Scientist: How does a nanobody grip a site that mixes charged side chains with exposed tryptophans and leucines? The target is a DNA-binding protein from Rhodobacterales.

Target sequence: MTAAATNLYLSVDQVALRYNVSKDSIWRWKRKGDFPAPVKLGGTTTRWRLADIEQWEVELACGFVASLSFEPDALMGR

Starting nanobody, numbered sequentially rather than by an antibody scheme: QVQLVESGGGLVQAEGSLRLSCLVSGDTDDDGSMGWYRQAPGKQREFVARIFDEGLIFYADSVRGRFTISKDNSKKTLYLQMGSLQPEDTAVYYCRLVDGEPYWGQGTQVTVSS

Here is the predicted structure of the unmutated complex.
């Protein structure tokens, strides 16, 4: 008996299924700067690293702003 | 150029309610995610809530069950309904839109007195 294999790279279909949204939503989120960038495997195959998706989820769900993503001036004392 | 203008802040007594609004103007689509953040004096800006165009919503644990985020695309307006307010909710509340890059409003002050 084995646990389900962890897929380190997800297709757009797998990512869409994870959030129960359309593939178009995933591409829109990425285009808007609102989702992790994918990688190209073999120069042509687009995939998302699971680790990047999990980090994005942590930043959304915890209320933590991990200082990674979008906010360049959060620490300017405003 | 995209502008976000928050309104609806003010002084309210503990256990009270307040509704914040954020009007989006400029050339943008209705499909960027939007959210609310807040910053209390001497603290870092913290996440409050976010809504994606297909209706997926996230809340910070500290506000879950008390605050409700929603949007009305026909009015280009994001809302935050805040209930059961406590003094620790006192902060400047900022509206955020992500459309290629993040956009922020100037903020609206919410002060909850005991």
């Amino acid at each position: 008996m084995t646990a389900a294999a962890t897929n380190l790279y997800l297709s757009v279909d797998q990512v869409a299924l994870r959030y129960n949204v359309s593939k178009d939503s995933i591409w829109r989120w990425k285009r808007k700067g609102d989702f992790p960038a994918p990688v190209k495997l073999g120069g042509t195959t687009t995939r998302w690293r699971l680790a990047d998706i999990e980090q994005w989820e942590v930043e959304l769900a915890c209320g933590f702003v991990a200082s990674l993503s979008f906010e360049p001036d959060a620490l300017m004392g405003r | 150029q995209v502008q976000l203008v928050e309104s609806g802040g003010g002084l309210v007594q503990a256990e009270g309610s307040l509704r914040l609004s954020c009007l989006v103007s400029g050339d943008t689509d209705d499909d960027g995610s939007m959210g609310w953040y807040r910053q209390a004096p001497g603290k870092q800006r913290e996440f409050v809530a976010r809504i994606f165009d297909e209706g997926l919503i996230f809340y910070a644990d500290s506000v879950r069950g008390r605050f409700t985020i929603s949007k009305d695309n026909s009015k280009k307006t994001l809302y935050l309904q805040m209930g059961s307010l406590q003094p620790e909710d006192t902060a400047v509340y900022y509206c955020r839109l992500v459309d290629g890059e993040p956009y922020w409003g100037q903020g609206t002050q919410v002060t909850v007195s005991s």

Colleague: It has to pair the charges while covering the greasy patches. Every structure and outcome here is a computed prediction, not an assay result. Each mutant is made from the best design so far, the reference, and compared with it.

Scientist: Binder Pro102, in CDR3, grazes target Phe70. Is Pro102Tyr expected to keep, gain or lose binding?

Colleague: Likely to keep it, and the reference stays. The binder shifts, and the tyrosine only brushes target Gly33 and Leu75, probably burying little surface.

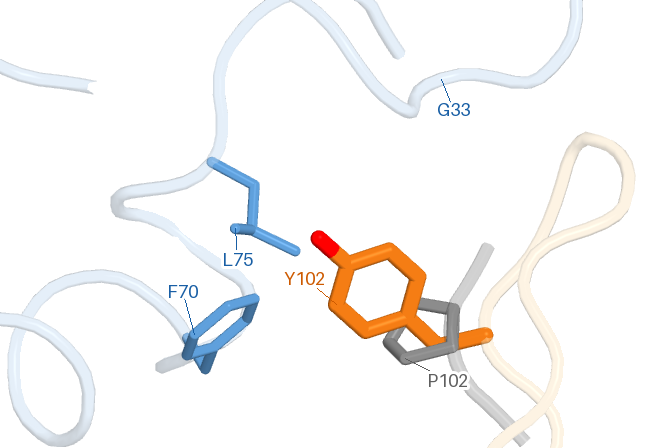
Pro102Tyr near target Gly33, Phe70 and Leu75, with the old side chain gray, the new one orange and target residues blue. Each close-up shows one of several predicted models, with close polar atoms joined by dashes; the text follows the consensus of the predictions, so the two can differ.

Scientist: In CDR2, Phe52 rests against target Trp29 and Trp56, and Leu56 against that same Trp29. CDR3's Gly100 shares a backbone hydrogen bond with target Lys32. How should Phe52Lys/Leu56Phe/Gly100Ala rank?

Colleague: Below the reference in predicted binding, with no reliable placement. Lysine may suit the tryptophans poorly, but its effect isn't isolated.

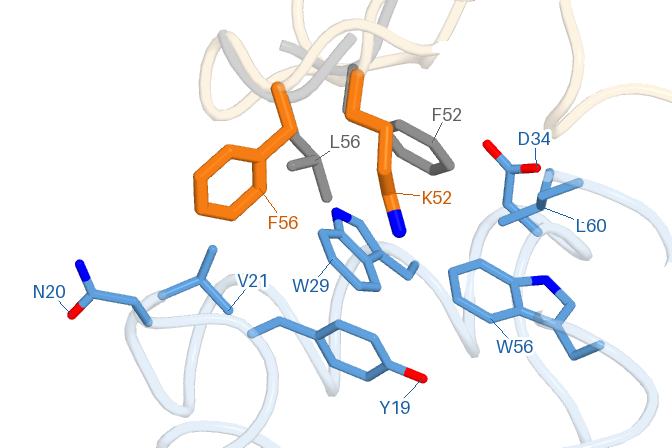
Phe52Lys/Leu56Phe laid onto the earlier pose, near target Tyr19, Trp29 and Trp56.

Scientist: Binder Glu54 meets target Ser25, Arg28 and Trp29, and Val98 touches target Asp34. After Phe52Leu/Glu54Asp/Val98Ile, how well does the nanobody bind?

Colleague: Probably less well. Its position is uncertain, so blaming the lost aromatic ring is only a guess.

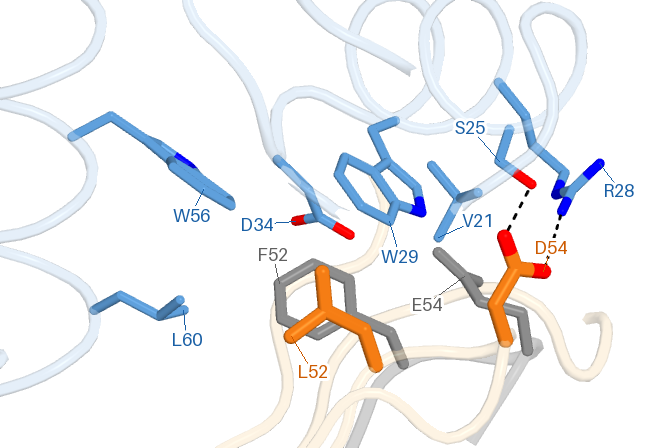
Phe52Leu/Glu54Asp near target Ser25, Arg28, Trp29 and Trp56.

Scientist: Binder Asp53 forms a salt bridge with target Arg28, and Arg96 lies against target Phe70. Would Phe52Lys/Asp53Ser/Arg96Gly bind any differently?

Colleague: Yes, more weakly by prediction, with no dependable pose. Giving up aromatic packing and a charge pair together may be too costly.

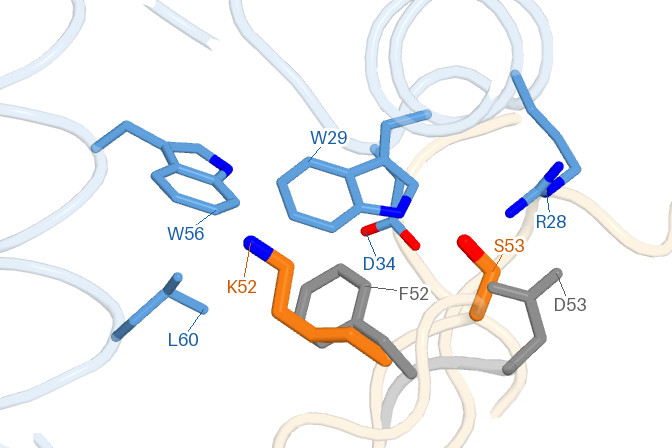
Phe52Lys/Asp53Ser laid onto the earlier pose, near target Arg28, Trp29 and Trp56.

Scientist: CDR1's Asp29 pairs with target Lys32. Does Asp29Asn/Leu56Phe/Arg96Asn improve affinity?

Colleague: No, predicted affinity is steady. In a shifted pose, Asn29 only skims the lysine and Asn96 has no lasting partner. Phe56 packs against target Tyr19 and Trp29, and binder Phe58 reaches target Ala61, so gains may offset losses.

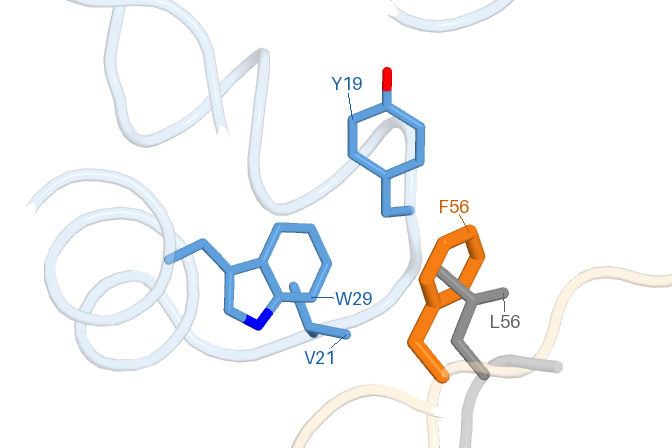
Leu56Phe near target Tyr19, Val21 and Trp29.

Scientist: CDR2's Tyr59 makes no consistent contact. What is the verdict on Tyr59Lys?

Colleague: Neutral; modelled binding is flat. The binder moves, and its Ser33 loses a backbone hydrogen bond to target Asp34. The lysine scarcely reaches target Ser69, suggesting a peripheral position.

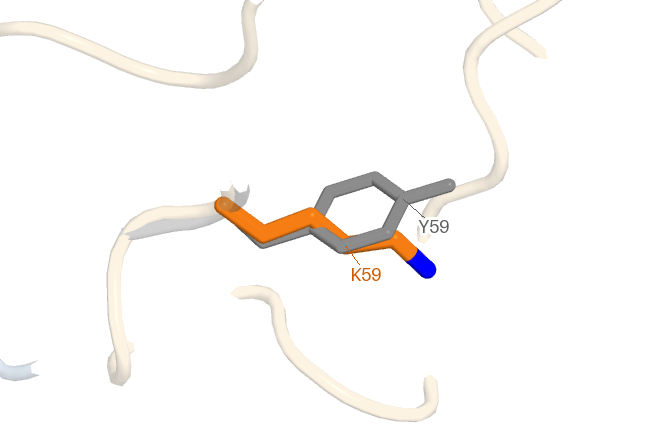
Tyr59Lys, with the old binder laid onto the new pose and no target residue close enough to draw.

Scientist: CDR1's Thr28 has no regular partner, while binder Glu54 bridges to target Arg28. Should Thr28Ile/Glu54Asp keep, gain or lose binding?

Colleague: Likely to keep it. Ile28 remains unengaged. As the pose shifts, Asp54 loses the bridge but hydrogen-bonds to target Ser25 and still touches target Trp29, which may compensate.

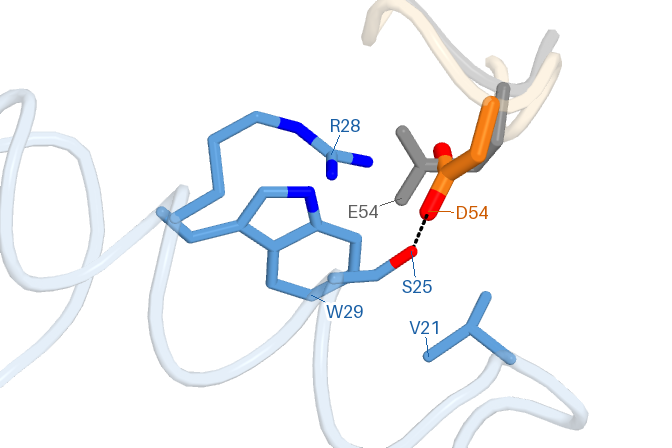
Glu54Asp near target Val21, Ser25, Arg28 and Trp29.

Scientist: Binder Leu56 and Phe58 cover target Trp29 and Leu60 respectively, and CDR3's Asp99 pairs with target Lys32. Where does Leu56Ile/Phe58Ser/Asp99Gln rank?

Colleague: Below the reference in computed binding. The new contacts are uncertain, though a small, polar serine would plausibly cover the target's leucine poorly.

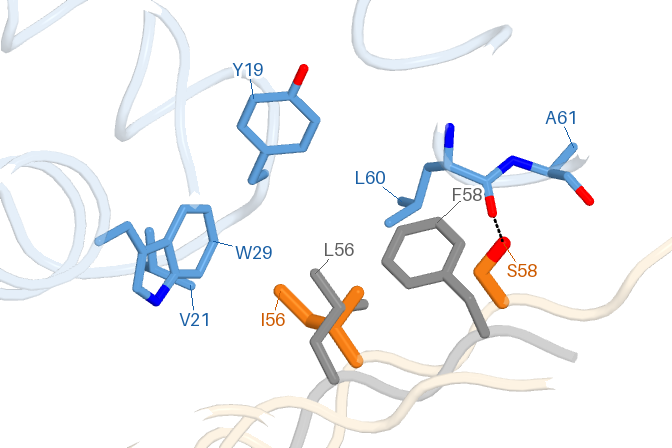
Leu56Ile/Phe58Ser near target Tyr19, Trp29, Leu60 and Ala61.

Scientist: Asp29Gln/Arg96Trp/Val98Asp replaces residues touching target Lys32, Phe70 and Asp34, in that order. How well does it bind?

Colleague: Probably less well than before, and no convincing arrangement emerges. Asp98 could repel target Asp34, although the other changes may contribute.

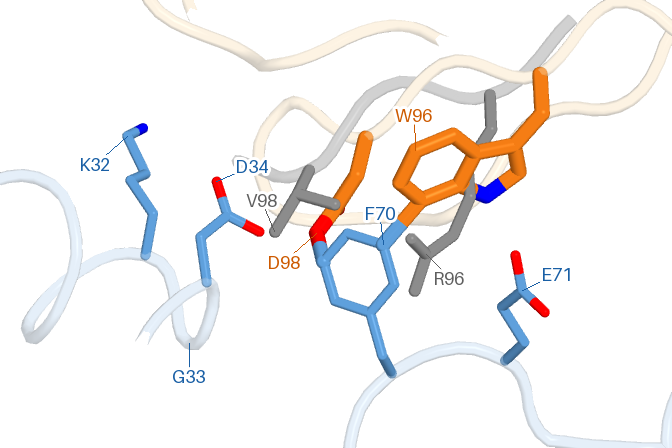
Arg96Trp/Val98Asp near target Lys32, Asp34 and Phe70.

Scientist: CDR1's Gly32 grazes target Lys32, while binder Arg96 and, faintly, Pro102 touch target Phe70. Would Gly32Ala/Arg96Thr/Pro102Asp bind differently?

Colleague: Yes, more strongly by prediction, and it becomes the reference. Ala32 still only grazes the lysine, and the other two make no steady contact. But the binder resettles: its Asp53 gains hydrogen bonds to target Ser25 and Trp29, and its Glu54 trades the bridge to target Arg28 for the backbone of target Ser22. Binder Ser33 loses its backbone bond. The benefit seems indirect, and no single change can claim it.

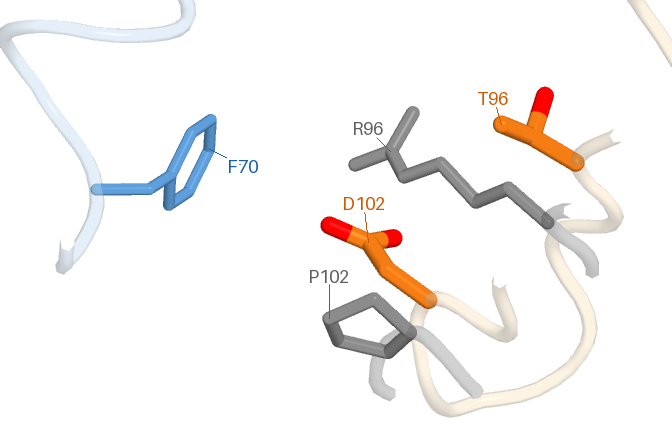
Arg96Thr/Pro102Asp near target Phe70.

Scientist: Binder Glu54 now touches target Val21 and hydrogen-bonds to target Ser22 and Ser25. Does Glu54Asp alone improve affinity?

Colleague: No, predicted affinity drops. Asp54 loses target Ser22, and in the shifted pose binder Asp53 loses its new hydrogen bonds and binder Asp31 its bridge to target Arg28. Shortening was tolerated earlier, so glutamate's reach apparently matters once it engages that serine.

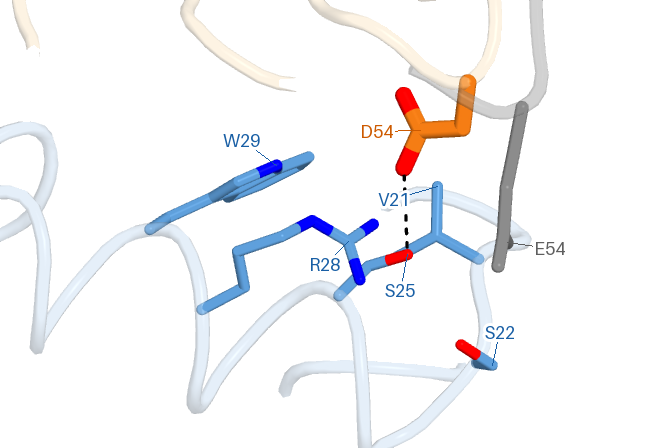
Glu54Asp near target Val21, Ser22, Ser25 and Arg28.

Scientist: Binder Asp29 and Gly100 both hold target Lys32, by charge and by backbone. What verdict would you give Asp29His/Gly100Asn?

Colleague: Very unfavourable; computed binding falls sharply, with no trustworthy pose. Disturbing both holds on the lysine may be responsible.

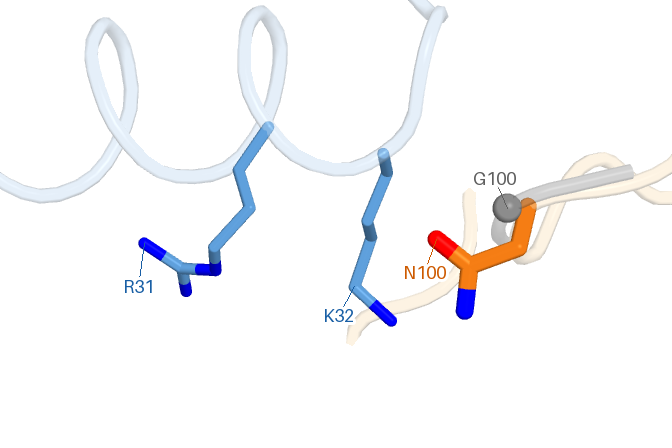
Gly100Asn near target Arg31 and Lys32.

Scientist: Binder Phe52 still lies against target Trp29 and Trp56, while CDR3's Glu101 has no stable contact. Is Phe52Trp/Glu101Arg expected to keep, gain or lose binding?

Colleague: Likely to gain, and both changes enter the reference. Trp52 keeps both tryptophans, packs against target Asp34 and hydrogen-bonds to its backbone. The pose shifts, shedding some contacts but bringing framework Tyr37 and Asp61 onto target Leu68 and Ala61. Tryptophan's larger ring and NH donor offer a plausible explanation, though Arg101, still without a partner, could act through charge.

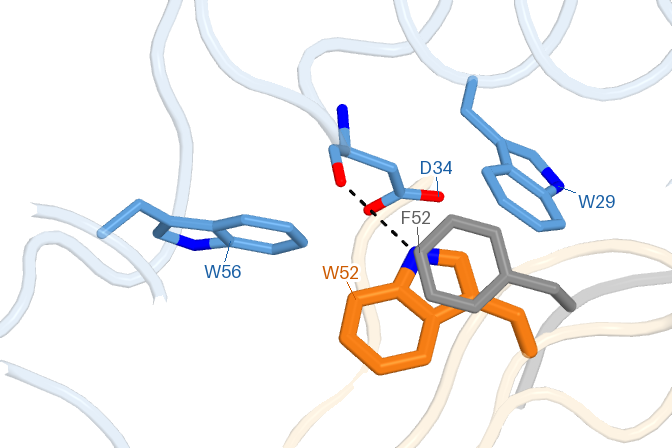
Phe52Trp near target Trp29, Asp34 and Trp56.

Scientist: Binder Asp29 retains its salt bridge to target Lys32. How should Asp29Glu rank?

Colleague: Far below the reference in predicted binding. The bridge survives, but binder Thr96 and Val98 lose target Leu68, and binder Glu46 loses target Gly63. Extra length may disturb the fit, though the contacts hardly explain so large a drop.

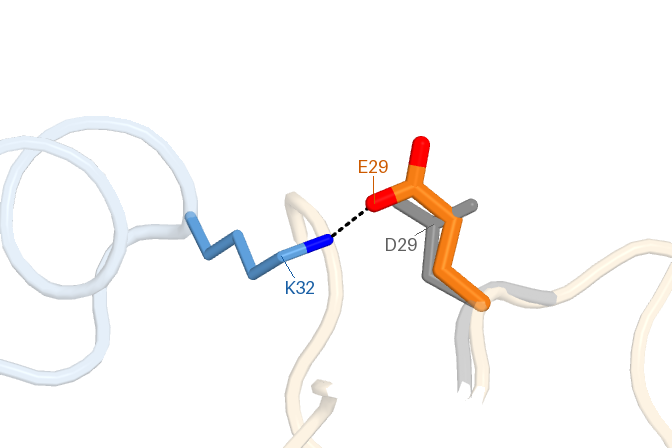
Asp29Glu near target Lys32, with the old binder laid onto the new pose.

Scientist: CDR1's Asp31 pairs with both target Arg28 and Lys32. After Asp31Ile, how well does the nanobody bind?

Colleague: Probably far less well, and it cannot be placed with confidence. Isoleucine presumably leaves both positive charges without their shared partner.

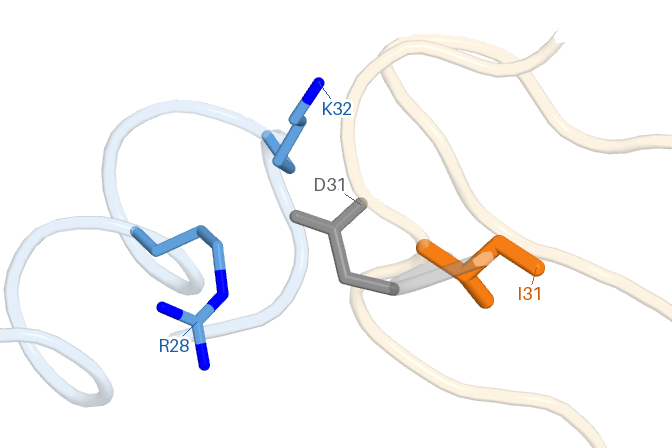
Asp31Ile near target Arg28 and Lys32.

Scientist: Binder Asp53 bridges to target Arg28 and hydrogen-bonds to target Trp29, while Thr96 touches target Leu68. Would Asp53Asn/Thr96Ala bind any differently?

Colleague: Yes, far more weakly in the prediction. Asn53 only brushes the arginine, Ala96 loses contact, and binder Trp52 and Glu54 lose their bonds to the target's backbone. Glu54 takes over Asp53's partners, apparently without making up the loss. The missing charge is a likely cause, but isn't isolated.

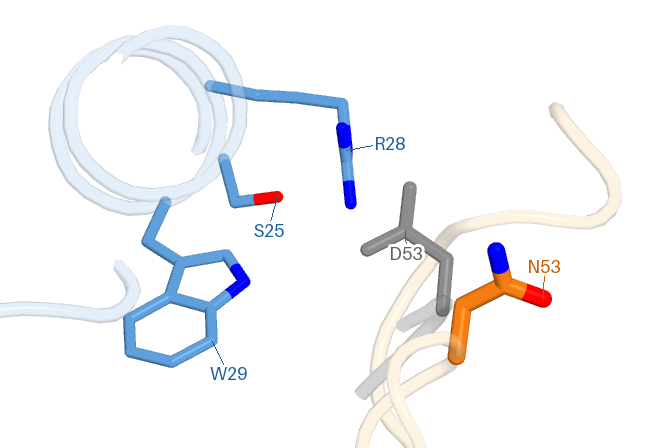
Asp53Asn near target Ser25, Arg28 and Trp29.

Scientist: Glu54Leu/Thr96Ala/Gly100Arg replaces the partners of target Ser22 and Ser25, Leu68, and Lys32. Does affinity improve?

Colleague: No, expected affinity drops steeply, leaving no credible pose. Leucine's side chain cannot hydrogen-bond to the serines, which may be part of the reason.

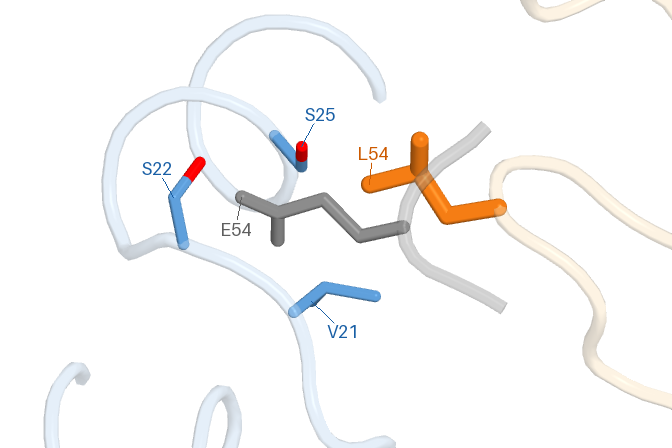
Glu54Leu near target Val21, Ser22 and Ser25.

Scientist: Binder Tyr59 now skims target Leu60 and Ala61, while Asp53 and Gly100 hold target Arg28 and Lys32. What is the verdict on Asp53Glu/Tyr59Ala/Gly100Met?

Colleague: Unfavourable; modelled binding goes down. Met100 keeps the backbone bond, but Glu53 hardly meets the arginine and Ala59 is unengaged. The binder shifts, losing framework contacts with target Gly63 and Leu68. Charge at position 53 may help only with suitable geometry.

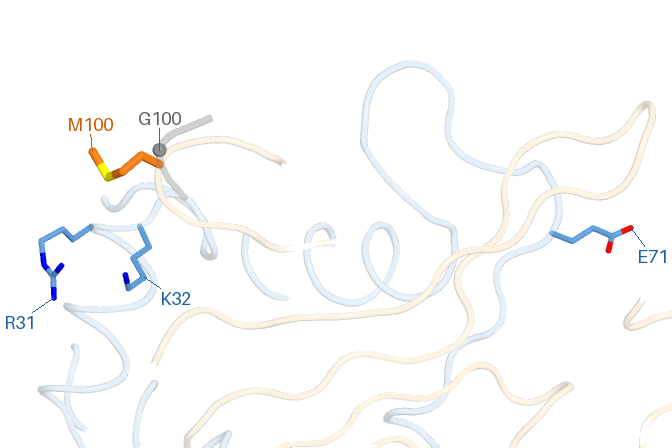
Gly100Met near target Arg31, Lys32 and Glu71.

Scientist: Binder Asp99 forms a salt bridge with target Lys32. Should Asp99Asn keep, gain or lose binding?

Colleague: Likely to gain, making it the reference. Asn99 hydrogen-bonds to the lysine instead, and binder Glu46 loses target Gly63. With binder Asp29 and Asp31 already pairing with that lysine, a neutral amide may avoid crowding negative charges and cost less to remove from water.

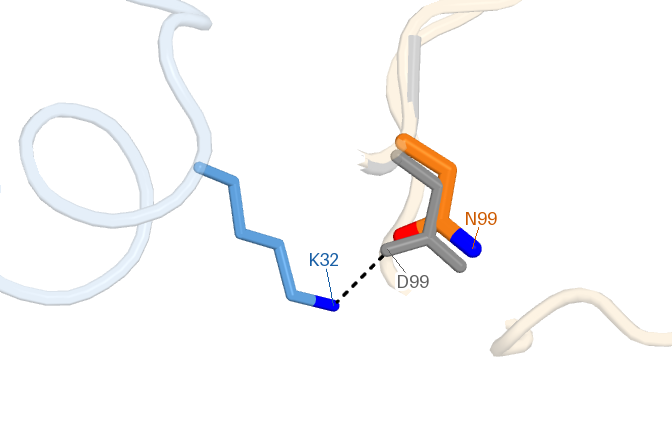
Asp99Asn near target Lys32.

Scientist: Which design is best overall?

Colleague: The one carrying Gly32Ala/Phe52Trp/Arg96Thr/Asp99Asn/Glu101Arg/Pro102Asp. It is predicted to bind far better than the start, with moderate confidence in its interface.

Final sequence: QVQLVESGGGLVQAEGSLRLSCLVSGDTDDDASMGWYRQAPGKQREFVARIWDEGLIFYADSVRGRFTISKDNSKKTLYLQMGSLQPEDTAVYYCTLVNGRDYWGQGTQVTVSS

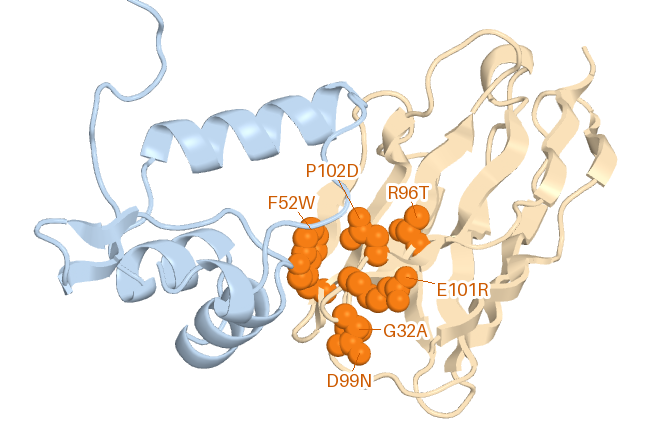
The whole final complex, with the target pale blue, the binder pale orange and side chains that differ from the start as orange spheres.

Scientist: What does this target want from a binder?

Colleague: The predictions favor short acids at binder positions 29, 31 and 53, facing target Arg28 and Lys32, with neutral asparagine at 99. Asparagine at 29 is tolerated in one combination. At 54, they favor glutamate, long enough to reach target Ser22.

They also favor a large aromatic at binder position 52, against target Trp29 and Trp56, with hydrophobic residues at 56 and 58 alongside. Binder Ser33 and Arg50 supply polar partners for target Asp34, and framework Phe47 covers target Leu60. Binder Tyr37, Thr96, Val98, Asp102 and Trp104 gather around target Leu68.

The clearest things to avoid in the binder are lengthening Asp29, making Asp31 hydrophobic and shortening Glu54 once it holds both serines. Mutants that remove the ring at 52 or 58, or replace Asp53 or Gly100, also lose predicted binding, but always alongside other changes, so those warnings are less certain.